Client: An aspartate sits in an acidic loop between two helices of my target, a DUF4375 domain-containing protein from Bradyrhizobium. How does my antibody Fv meet it?

Target: MTRSPSIVPLVAADQDVYLVLEDFGSRLGRAWCETAEEDTSRATLVRRLIDGQYEHPSRIVAFNTAEGWSRDVTTDIADELRRRFVEIDEVTPALLEFLERAARH

Starting Fv: VH: QVQLVQSGAEVKKPGASVKVSCKASGYNFTTYIMNWVRQATGQGLEWMGWMLPHLGYTGYAQKFQGRVTMTRNTSISTAYMELSSLRSEDTAVYYCARLPGYSGYRKKKRENVWGQGTTVTVSS VL: QSVLTQPPSVSAAPGQKVTISCSGSSSNIGGSDVYWYQQLPGTAPKLLIYSNDKRMSGIPDRFSGSKSGTSATLGITGLQTGDEADYYCGTNDHEGESLFVFGGGTKLTVL

Co-folded model of the target and the binder:
């Protein structure tokens, strides 16, 4: 009855956790990318997207198990990224693809 | 060699518009944020806004909202800044530039890239 | 008035040291990287220091940057006459009317 390790913090902490869905195409499939607990913040997620740490980011879900909710925040994160462009020299191809997908919502 | 080459000097009357061009070469124009900065004679640098060429997204300083439009033509790697309703205090040198910021390649060597400047004179 | 405050001018003799201050707030210097630009007469600005204290390639080590709290400092040692220029700090501003701001500039004279 043992489930796979959860990407949710083991302590019932009242903090939001962000997951990124990467879409590697029909041949390689899609995967939810795990993050370390200390790296689950919105600010860290945004920085990782800017730095190109995800190859094919497609969707982002935020959740809080202590409060009992989850939601797709892809559009909200895309809006945050656009506000951060003043801090950016180069927007990577992966980030461009993500922004284009988010604009289609 | 990374280069930004701007259009020539302009003389305008109050109330007119000006459109300055900035042609990029030596790098992928579409993926780098382009900034516009101006400098009145004997004054400091003033940031005006940014534009992402690939998607045409922009962000303007509030002072210029409603008067500035930043655009591009990606087929000729050229950015544009248009400033409308010109006043005498808009007399300045206008620069396009890549400003320092985050990159997808964190080890990538930073480049110091500014256009040569375009003098715009607004006088009656 | 500039959001980032710099002294209007500084001067020193060749071979001496100067520092140029840049004072801001928690919404800019306090939360964002600081950049330093040199503008020689008649030229476009040139980036000297990025990320608070890192020199651009080709910039001699007599130029240095630092940041503490809501203030940043450019240090120049071994002054040369070729260092006469205007110097600007710049940073992102998360709460002001501009998304990026420059300091008012400091004119360095080498006497």

Consultant: That is Asp89, which forms a salt bridge with H:Arg98 and backbone hydrogen bonds with H:Ile33 and H:Tyr102. Nearby, CDR-H2 covers the target's hydrophobic Phe85, Val86 and Leu96. H: and L: mark the binder's heavy and light chains, unprefixed residue numbers belong to the target, and numbering is sequential along each chain. Every structure and binding outcome here comes from computation rather than experiment.

Client: Take H:tyrosine 32 to arginine with H:glycine 101 to alanine. The tyrosine lies against Asp89 and hydrogen-bonds to Glu90, while the glycine grazes Glu87, Ile88 and Asp89. Is the binder predicted to attach better?

Consultant: No, far less well. The variant cannot be placed reliably, so its contacts offer no explanation, and neither replacement can be singled out.

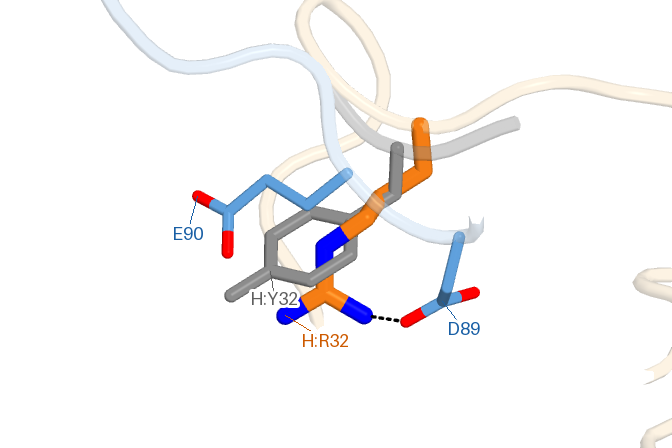
H:Tyrosine 32 to arginine beside Asp89 and Glu90, with the old side chain gray, the new one orange and target residues blue. Only one of the repeated predictions is pictured each time, with dashes for its possible hydrogen bonds; a bond that most other predictions lack is treated as absent in the text.

Client: H:Ile33 rests against Phe85, Ile88 and Val91, whereas H:Tyr105 has no lasting contact. Does H:isoleucine 33 to leucine with H:tyrosine 105 to tryptophan leave binding unchanged?

Consultant: No, predicted binding goes down, and the binding geometry is uncertain. Leucine's different branching may fit that hydrophobic patch poorly, or the larger ring may disturb CDR-H3.

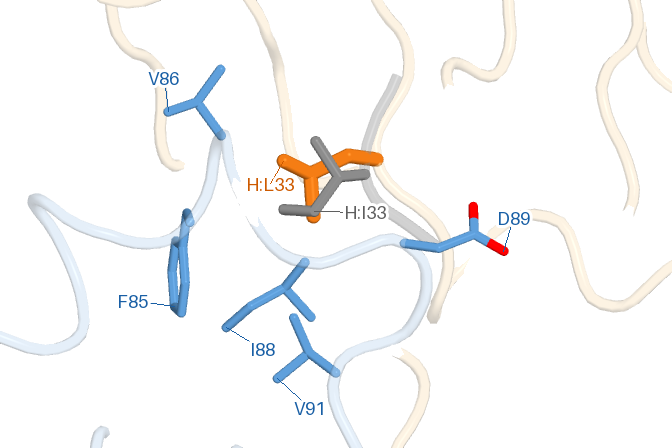
H:Isoleucine 33 to leucine, near Phe85, Ile88, Asp89 and Val91.

Client: H:Arg98 pairs with Asp89, which H:Gly101 skims. Is H:arginine 98 to lysine with H:glycine 101 to asparagine predicted to strengthen or weaken binding?

Consultant: To weaken it greatly, with no dependable structure. Lysine keeps the charge but lacks arginine's reach and flat hydrogen-bonding group, while asparagine adds bulk. Either could matter.

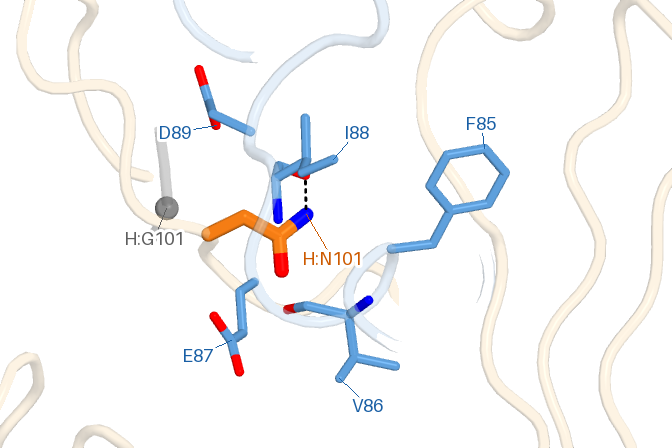
H:Glycine 101 to asparagine, along the target stretch from Phe85 to Asp89.

Client: Will H:glycine 101 to leucine alone, where the glycine brushes Glu87, Ile88 and Asp89, let the binder engage more strongly?

Consultant: No, far less strongly in the prediction, and no clear placement emerges. With its present neighbours, including the rigid H:Pro100, this position may need glycine's small size or backbone freedom.

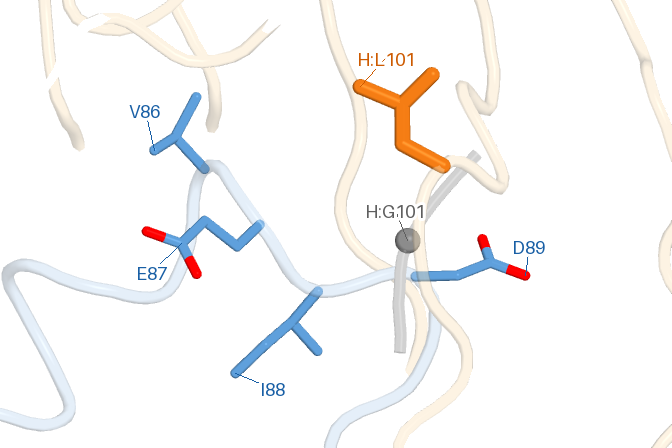
H:Glycine 101 to leucine, laid onto the earlier design's pose beside Val86, Glu87, Ile88 and Asp89.

Client: At that same lightly touching position, does the binder attach better after H:glycine 101 to asparagine alone?

Consultant: No, it is predicted to attach less well, again without trustworthy contacts. A polar side chain apparently also sits badly in the current loop. The loss is smaller than with H:Lys98 included, suggesting that the lysine carries its own cost.

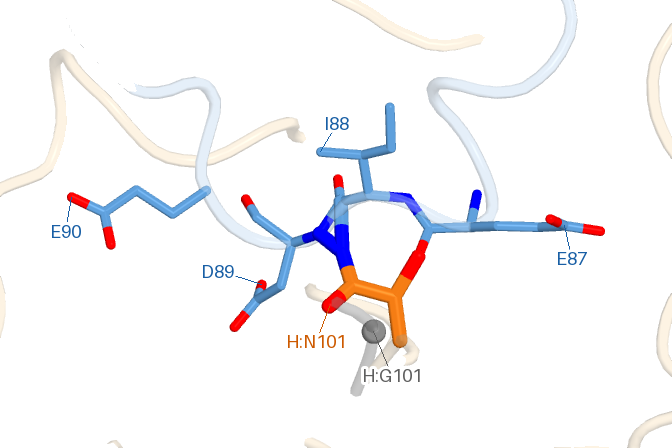
H:Glycine 101 to asparagine, near Glu87, Ile88, Asp89 and Glu90.

Client: H:Leu55 leans on Leu96, Leu99 and Glu100. Does H:leucine 55 to lysine, together with H:glycine 101 to asparagine beside the acidic loop, leave binding unchanged?

Consultant: No, computed binding falls sharply, and the complex is poorly defined. The drop exceeds that for asparagine alone, so putting a charge against the target's leucines probably hurts, even with Glu100 nearby.

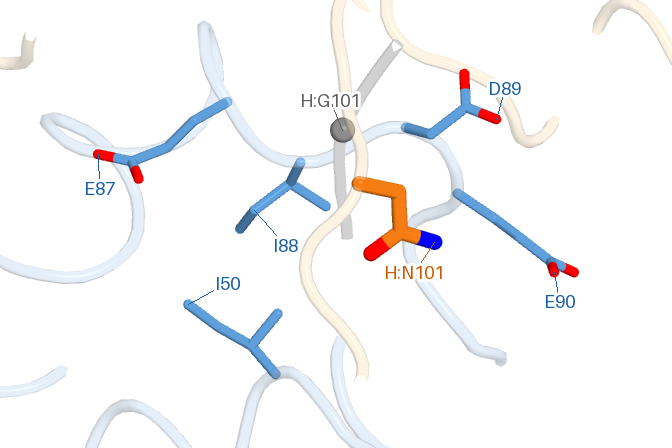
H:Glycine 101 to asparagine, with Ile50 and the stretch from Glu87 to Glu90.

Client: H:Tyr32 contacts Asp89 and Glu90, hydrogen-bonding to the latter. Is H:tyrosine 32 to phenylalanine predicted to strengthen or weaken binding?

Consultant: Neither; predicted binding stays about the same. The ring still meets both residues without the hydrogen bond, so the hydroxyl seems dispensable. The starting design remains the baseline.

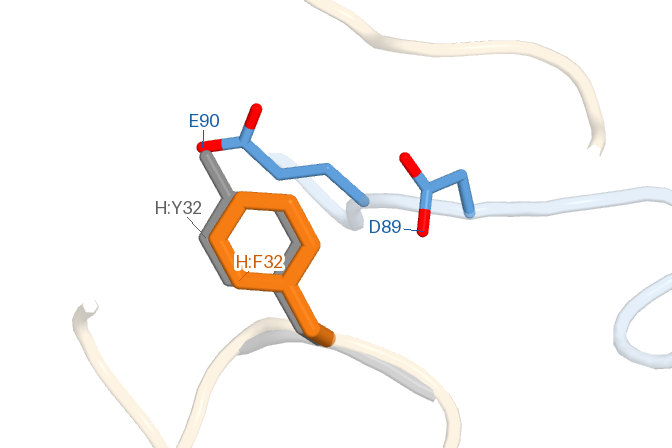
H:Tyrosine 32 to phenylalanine, beside Asp89 and Glu90.

Client: H:Tyr102 touches Ile50 and makes backbone hydrogen bonds with Glu87, Asp89 and Glu90; H:Tyr105 has no steady partner. Will H:tyrosine 102 to proline with H:tyrosine 105 to glycine let the binder engage more strongly?

Consultant: No, it is expected to engage less strongly. The proline keeps Ile50 and the Asp89 bond but loses the others, and H:Ile33 leaves Ile88. H:Gly105 gains a backbone bond to Asp51. Proline's missing amide hydrogen may contribute, though the replacements are not separated.

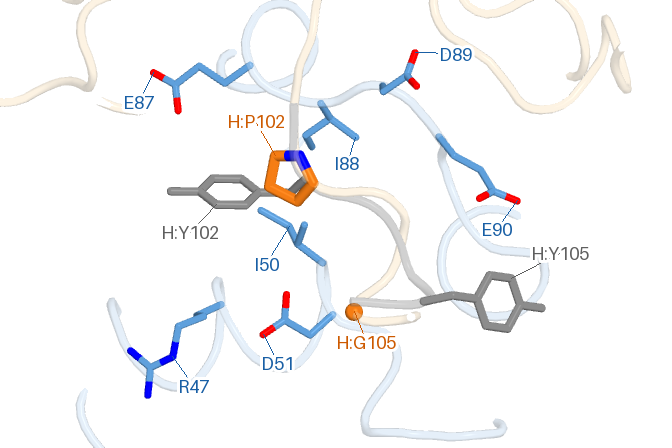
H:Tyrosine 102 to proline and H:tyrosine 105 to glycine, with Ile50, Asp51, Glu87, Asp89 and Glu90.

Client: Starting from those same H:Tyr102 contacts, does the binder attach better after H:tyrosine 102 to phenylalanine?

Consultant: No, it is modelled as attaching less well. The ring meets Arg47 as well as Ile50, but the backbone bond to Glu90 disappears. Removing the hydroxyl may let the ring shift and pull the backbone along.

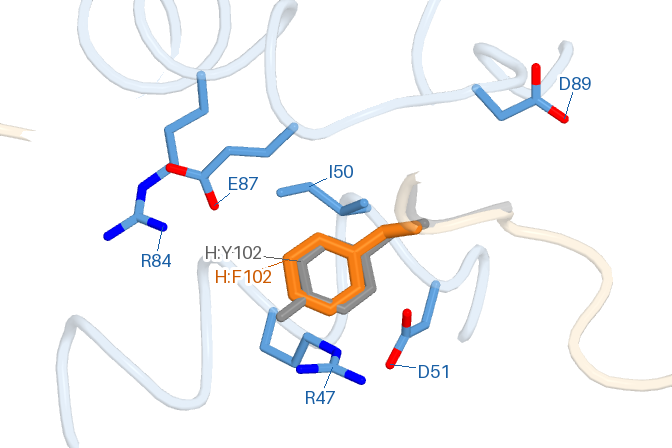
H:Tyrosine 102 to phenylalanine, near Arg47, Ile50, Asp51, Glu87 and Asp89.

Client: H:Gly104 makes glancing contact with Ile50, Asp51, Glu90 and Thr92. Does H:glycine 104 to lysine leave binding unchanged?

Consultant: No, predicted binding goes down. Lysine only grazes Asp51, while H:Ile33 loses Ile88 and H:Tyr102 loses its backbone bond to Glu90. Despite the acidic surroundings, no salt bridge forms, and the long side chain seems to unsettle nearby contacts.

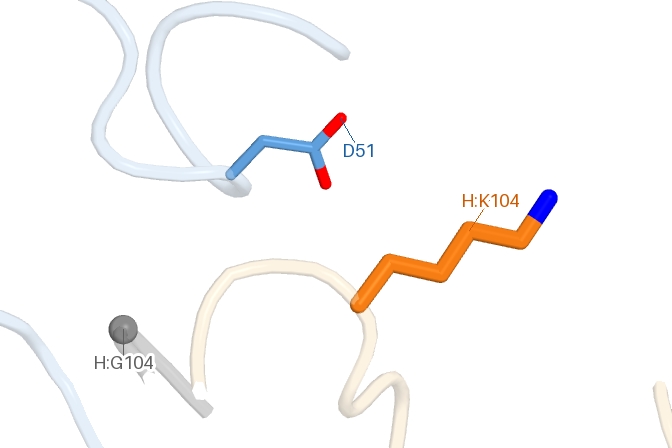
H:Glycine 104 to lysine near Asp51, with the old binder laid onto the new pose.

Client: H:Leu52 sits against Phe85 and Val91; H:His54 contacts Leu96 and hydrogen-bonds to Glu100. Is H:leucine 52 to proline with H:histidine 54 to proline predicted to strengthen or weaken binding?

Consultant: To weaken it severely, leaving no reliable arrangement to inspect. Two closely spaced prolines could distort CDR-H2, besides removing side chains that cover the hydrophobic patch.

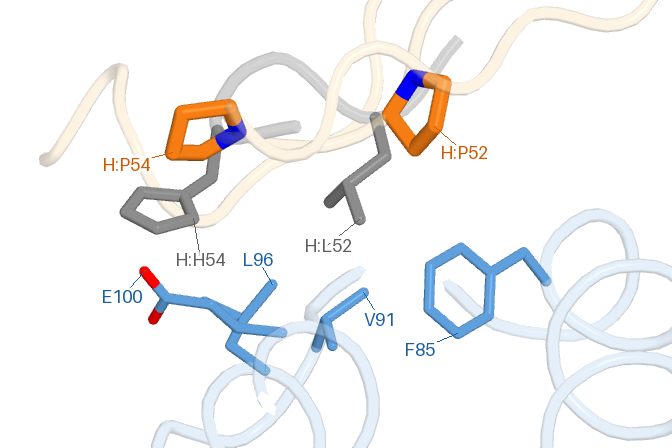
H:Leucine 52 to proline and H:histidine 54 to proline, with Phe85, Val91, Leu96 and Glu100.

Client: H:Tyr32 meets Asp89 and Glu90, and L:Asn92 touches Glu87. Will H:tyrosine 32 to phenylalanine with L:asparagine 92 to isoleucine let the binder engage more strongly?

Consultant: Yes, more strongly in the prediction, and both replacements enter the baseline. H:Phe32 keeps the ring contacts without the hydrogen bond. L:Ile92 reaches Val86 as well as Glu87, while L:Leu99 gives up Val86. Since phenylalanine alone changes little, isoleucine probably supplies the gain through nonpolar contact with Val86.

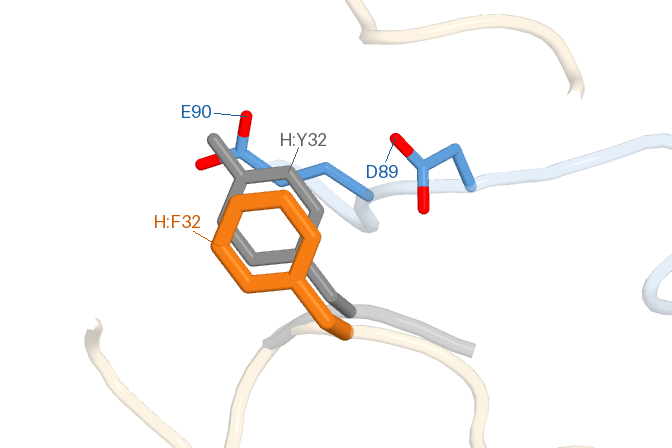
H:Tyrosine 32 to phenylalanine, next to Asp89 and Glu90.

Client: H:Pro100 has no persistent target contact, and H:Gly101 still skims Glu87, Ile88 and Asp89. Does the binder attach better after H:proline 100 to valine with H:glycine 101 to leucine?

Consultant: Yes, it is predicted to attach better, so both carry forward. H:Val100 settles against Ile88, H:Leu101 only brushes Asp89, and H:Tyr102 loses its backbone bond to Glu87. Leucine alone is very harmful in the starting design, so removing proline may let the loop accommodate it. Without a valine-only variant, their shares remain unknown.

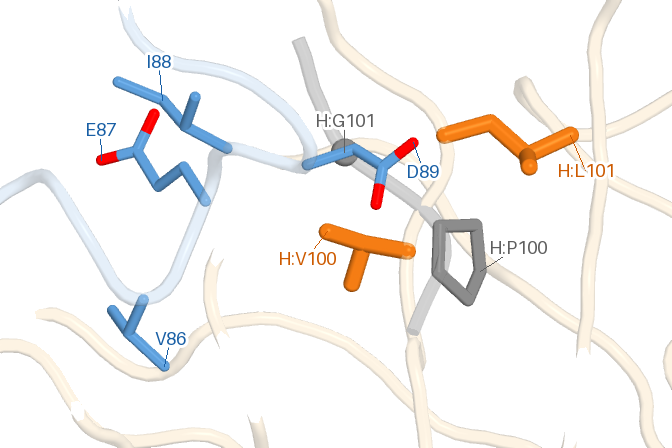
H:Proline 100 to valine and H:glycine 101 to leucine, along Val86, Glu87, Ile88 and Asp89.

Client: In this baseline, H:Gly104 just grazes Asp51. Does H:glycine 104 to proline leave binding unchanged?

Consultant: No, computed binding goes up, and proline joins the baseline. Its ring nestles against Asp51, Glu90 and Thr92. Unlike the long, flexible lysine, a compact ring plausibly fills this space while steadying the loop.

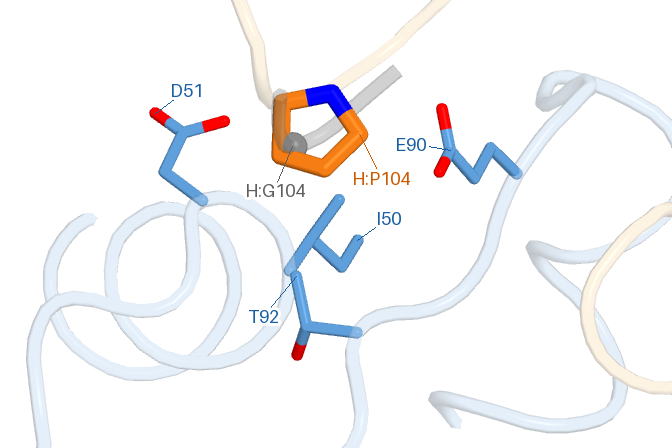
H:Glycine 104 to proline, among Ile50, Asp51, Glu90 and Thr92.

Client: H:Thr31 makes a backbone bond with Val91. H:Ile33 makes one with Asp89 and also contacts Phe85 and Ile88. Is H:threonine 31 to leucine with H:isoleucine 33 to tryptophan predicted to strengthen or weaken binding?

Consultant: To weaken it greatly. H:Leu31 keeps the backbone bond and reaches Leu96, H:Trp33 hydrogen-bonds to the backbone of Phe85 and Ile88, and CDR-H3 gains contacts with Glu87 and Asp89. However, H:Trp47 loses Val86, H:Trp50 loses Phe85, and the H:Arg98 salt bridge breaks. The bulky tryptophan may displace contacts worth more than those gained, although neither replacement is isolated.

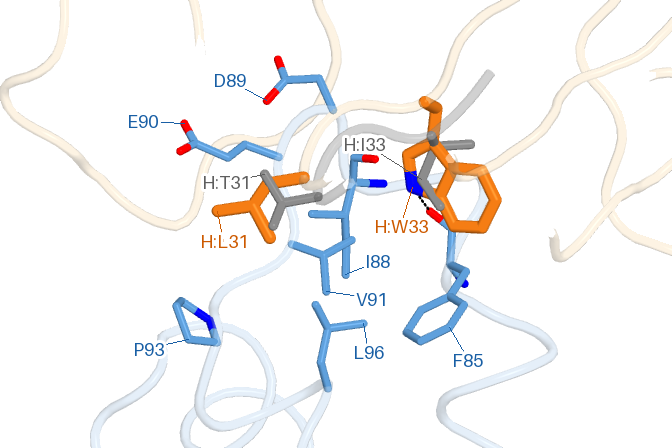
H:Threonine 31 to leucine and H:isoleucine 33 to tryptophan, with Phe85, Ile88, Asp89, Val91 and Leu96.

Client: L:His94 lightly touches Glu87, and L:Ser98 brushes Arg83 and Val86. Will L:histidine 94 to tyrosine with L:serine 98 to proline let the binder engage more strongly?

Consultant: No, it is expected to engage about as strongly, so the baseline stands. L:Tyr94 lies against Glu87 and hydrogen-bonds to it, while L:Pro98 and L:Glu97 meet Arg83. These added contacts do not explain the unchanged outcome.

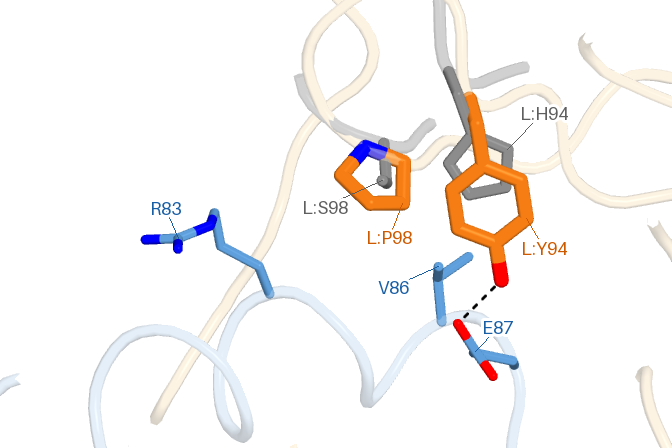
L:Histidine 94 to tyrosine and L:serine 98 to proline, near Arg83, Val86 and Glu87.

Client: H:Phe32 rests on Asp89 and Glu90, and H:Leu52 on Phe85 and Val91. Does the binder attach better after H:phenylalanine 32 to arginine with H:leucine 52 to isoleucine?

Consultant: No, predicted attachment is about as before, and neither is kept. H:Arg32 retains the contacts and adds a salt bridge to Glu90, while H:Ile52 holds Phe85 but loses Val91. A gain and a loss may cancel, or both may be minor.

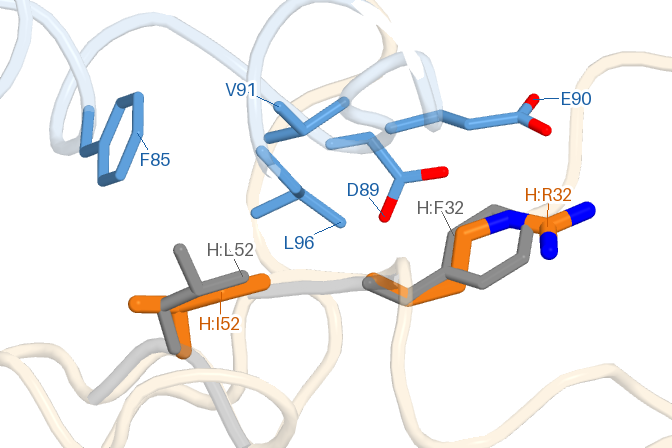
H:Phenylalanine 32 to arginine and H:leucine 52 to isoleucine, with Phe85, Asp89, Glu90 and Val91.

Client: Which design comes out best overall?

Consultant: The one carrying H:Phe32, H:Val100, H:Leu101, H:Pro104 and L:Ile92. It is predicted to bind far better than the start, with a confidently modelled interface.

Final Fv: VH: QVQLVQSGAEVKKPGASVKVSCKASGYNFTTFIMNWVRQATGQGLEWMGWMLPHLGYTGYAQKFQGRVTMTRNTSISTAYMELSSLRSEDTAVYYCARLVLYSPYRKKKRENVWGQGTTVTVSS VL: QSVLTQPPSVSAAPGQKVTISCSGSSSNIGGSDVYWYQQLPGTAPKLLIYSNDKRMSGIPDRFSGSKSGTSATLGITGLQTGDEADYYCGTIDHEGESLFVFGGGTKLTVL

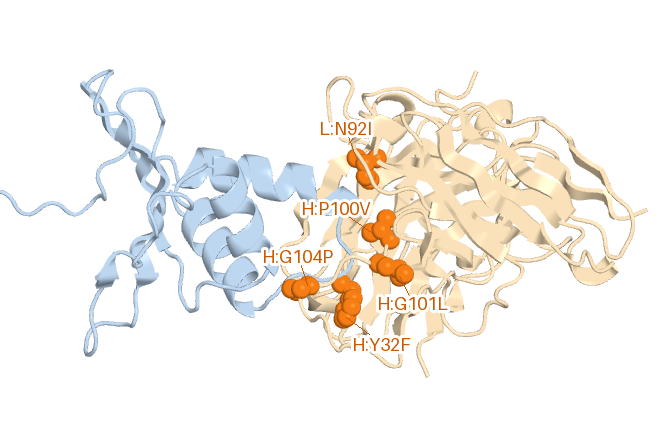
The whole final complex, with the target pale blue, the binder pale orange and side chains that differ from the start as orange spheres.

Client: What does this target want from a binder?

Consultant: Along its acidic loop, the predictions favor backbone hydrogen bonds from H:Ile33 and H:Tyr102 to Asp89 and from H:Thr31 to Val91, supported by the positive charges of H:Arg98 at Asp89 and H:Lys108 at Glu90. H:Tyr102 does better with its hydroxyl, whereas H:Phe32 manages without one.

Around that loop they favor hydrophobic cover: H:Ile33, H:Trp50 and H:Leu52 on Phe85, H:Trp47 and L:Ile92 on Val86, H:Val100 on Ile88, and H:Leu55 on Leu96 and Leu99. Compact H:Pro104 suits the space beside Asp51 and Thr92.

They disfavor lysine in place of H:Gly104, and probably of H:Leu55 or H:Arg98, along with paired prolines in CDR-H2 and the bulky combination of H:Leu31 and H:Trp33. Enlarging H:Gly101 fares badly while H:Pro100 remains, so those neighbours are best designed together.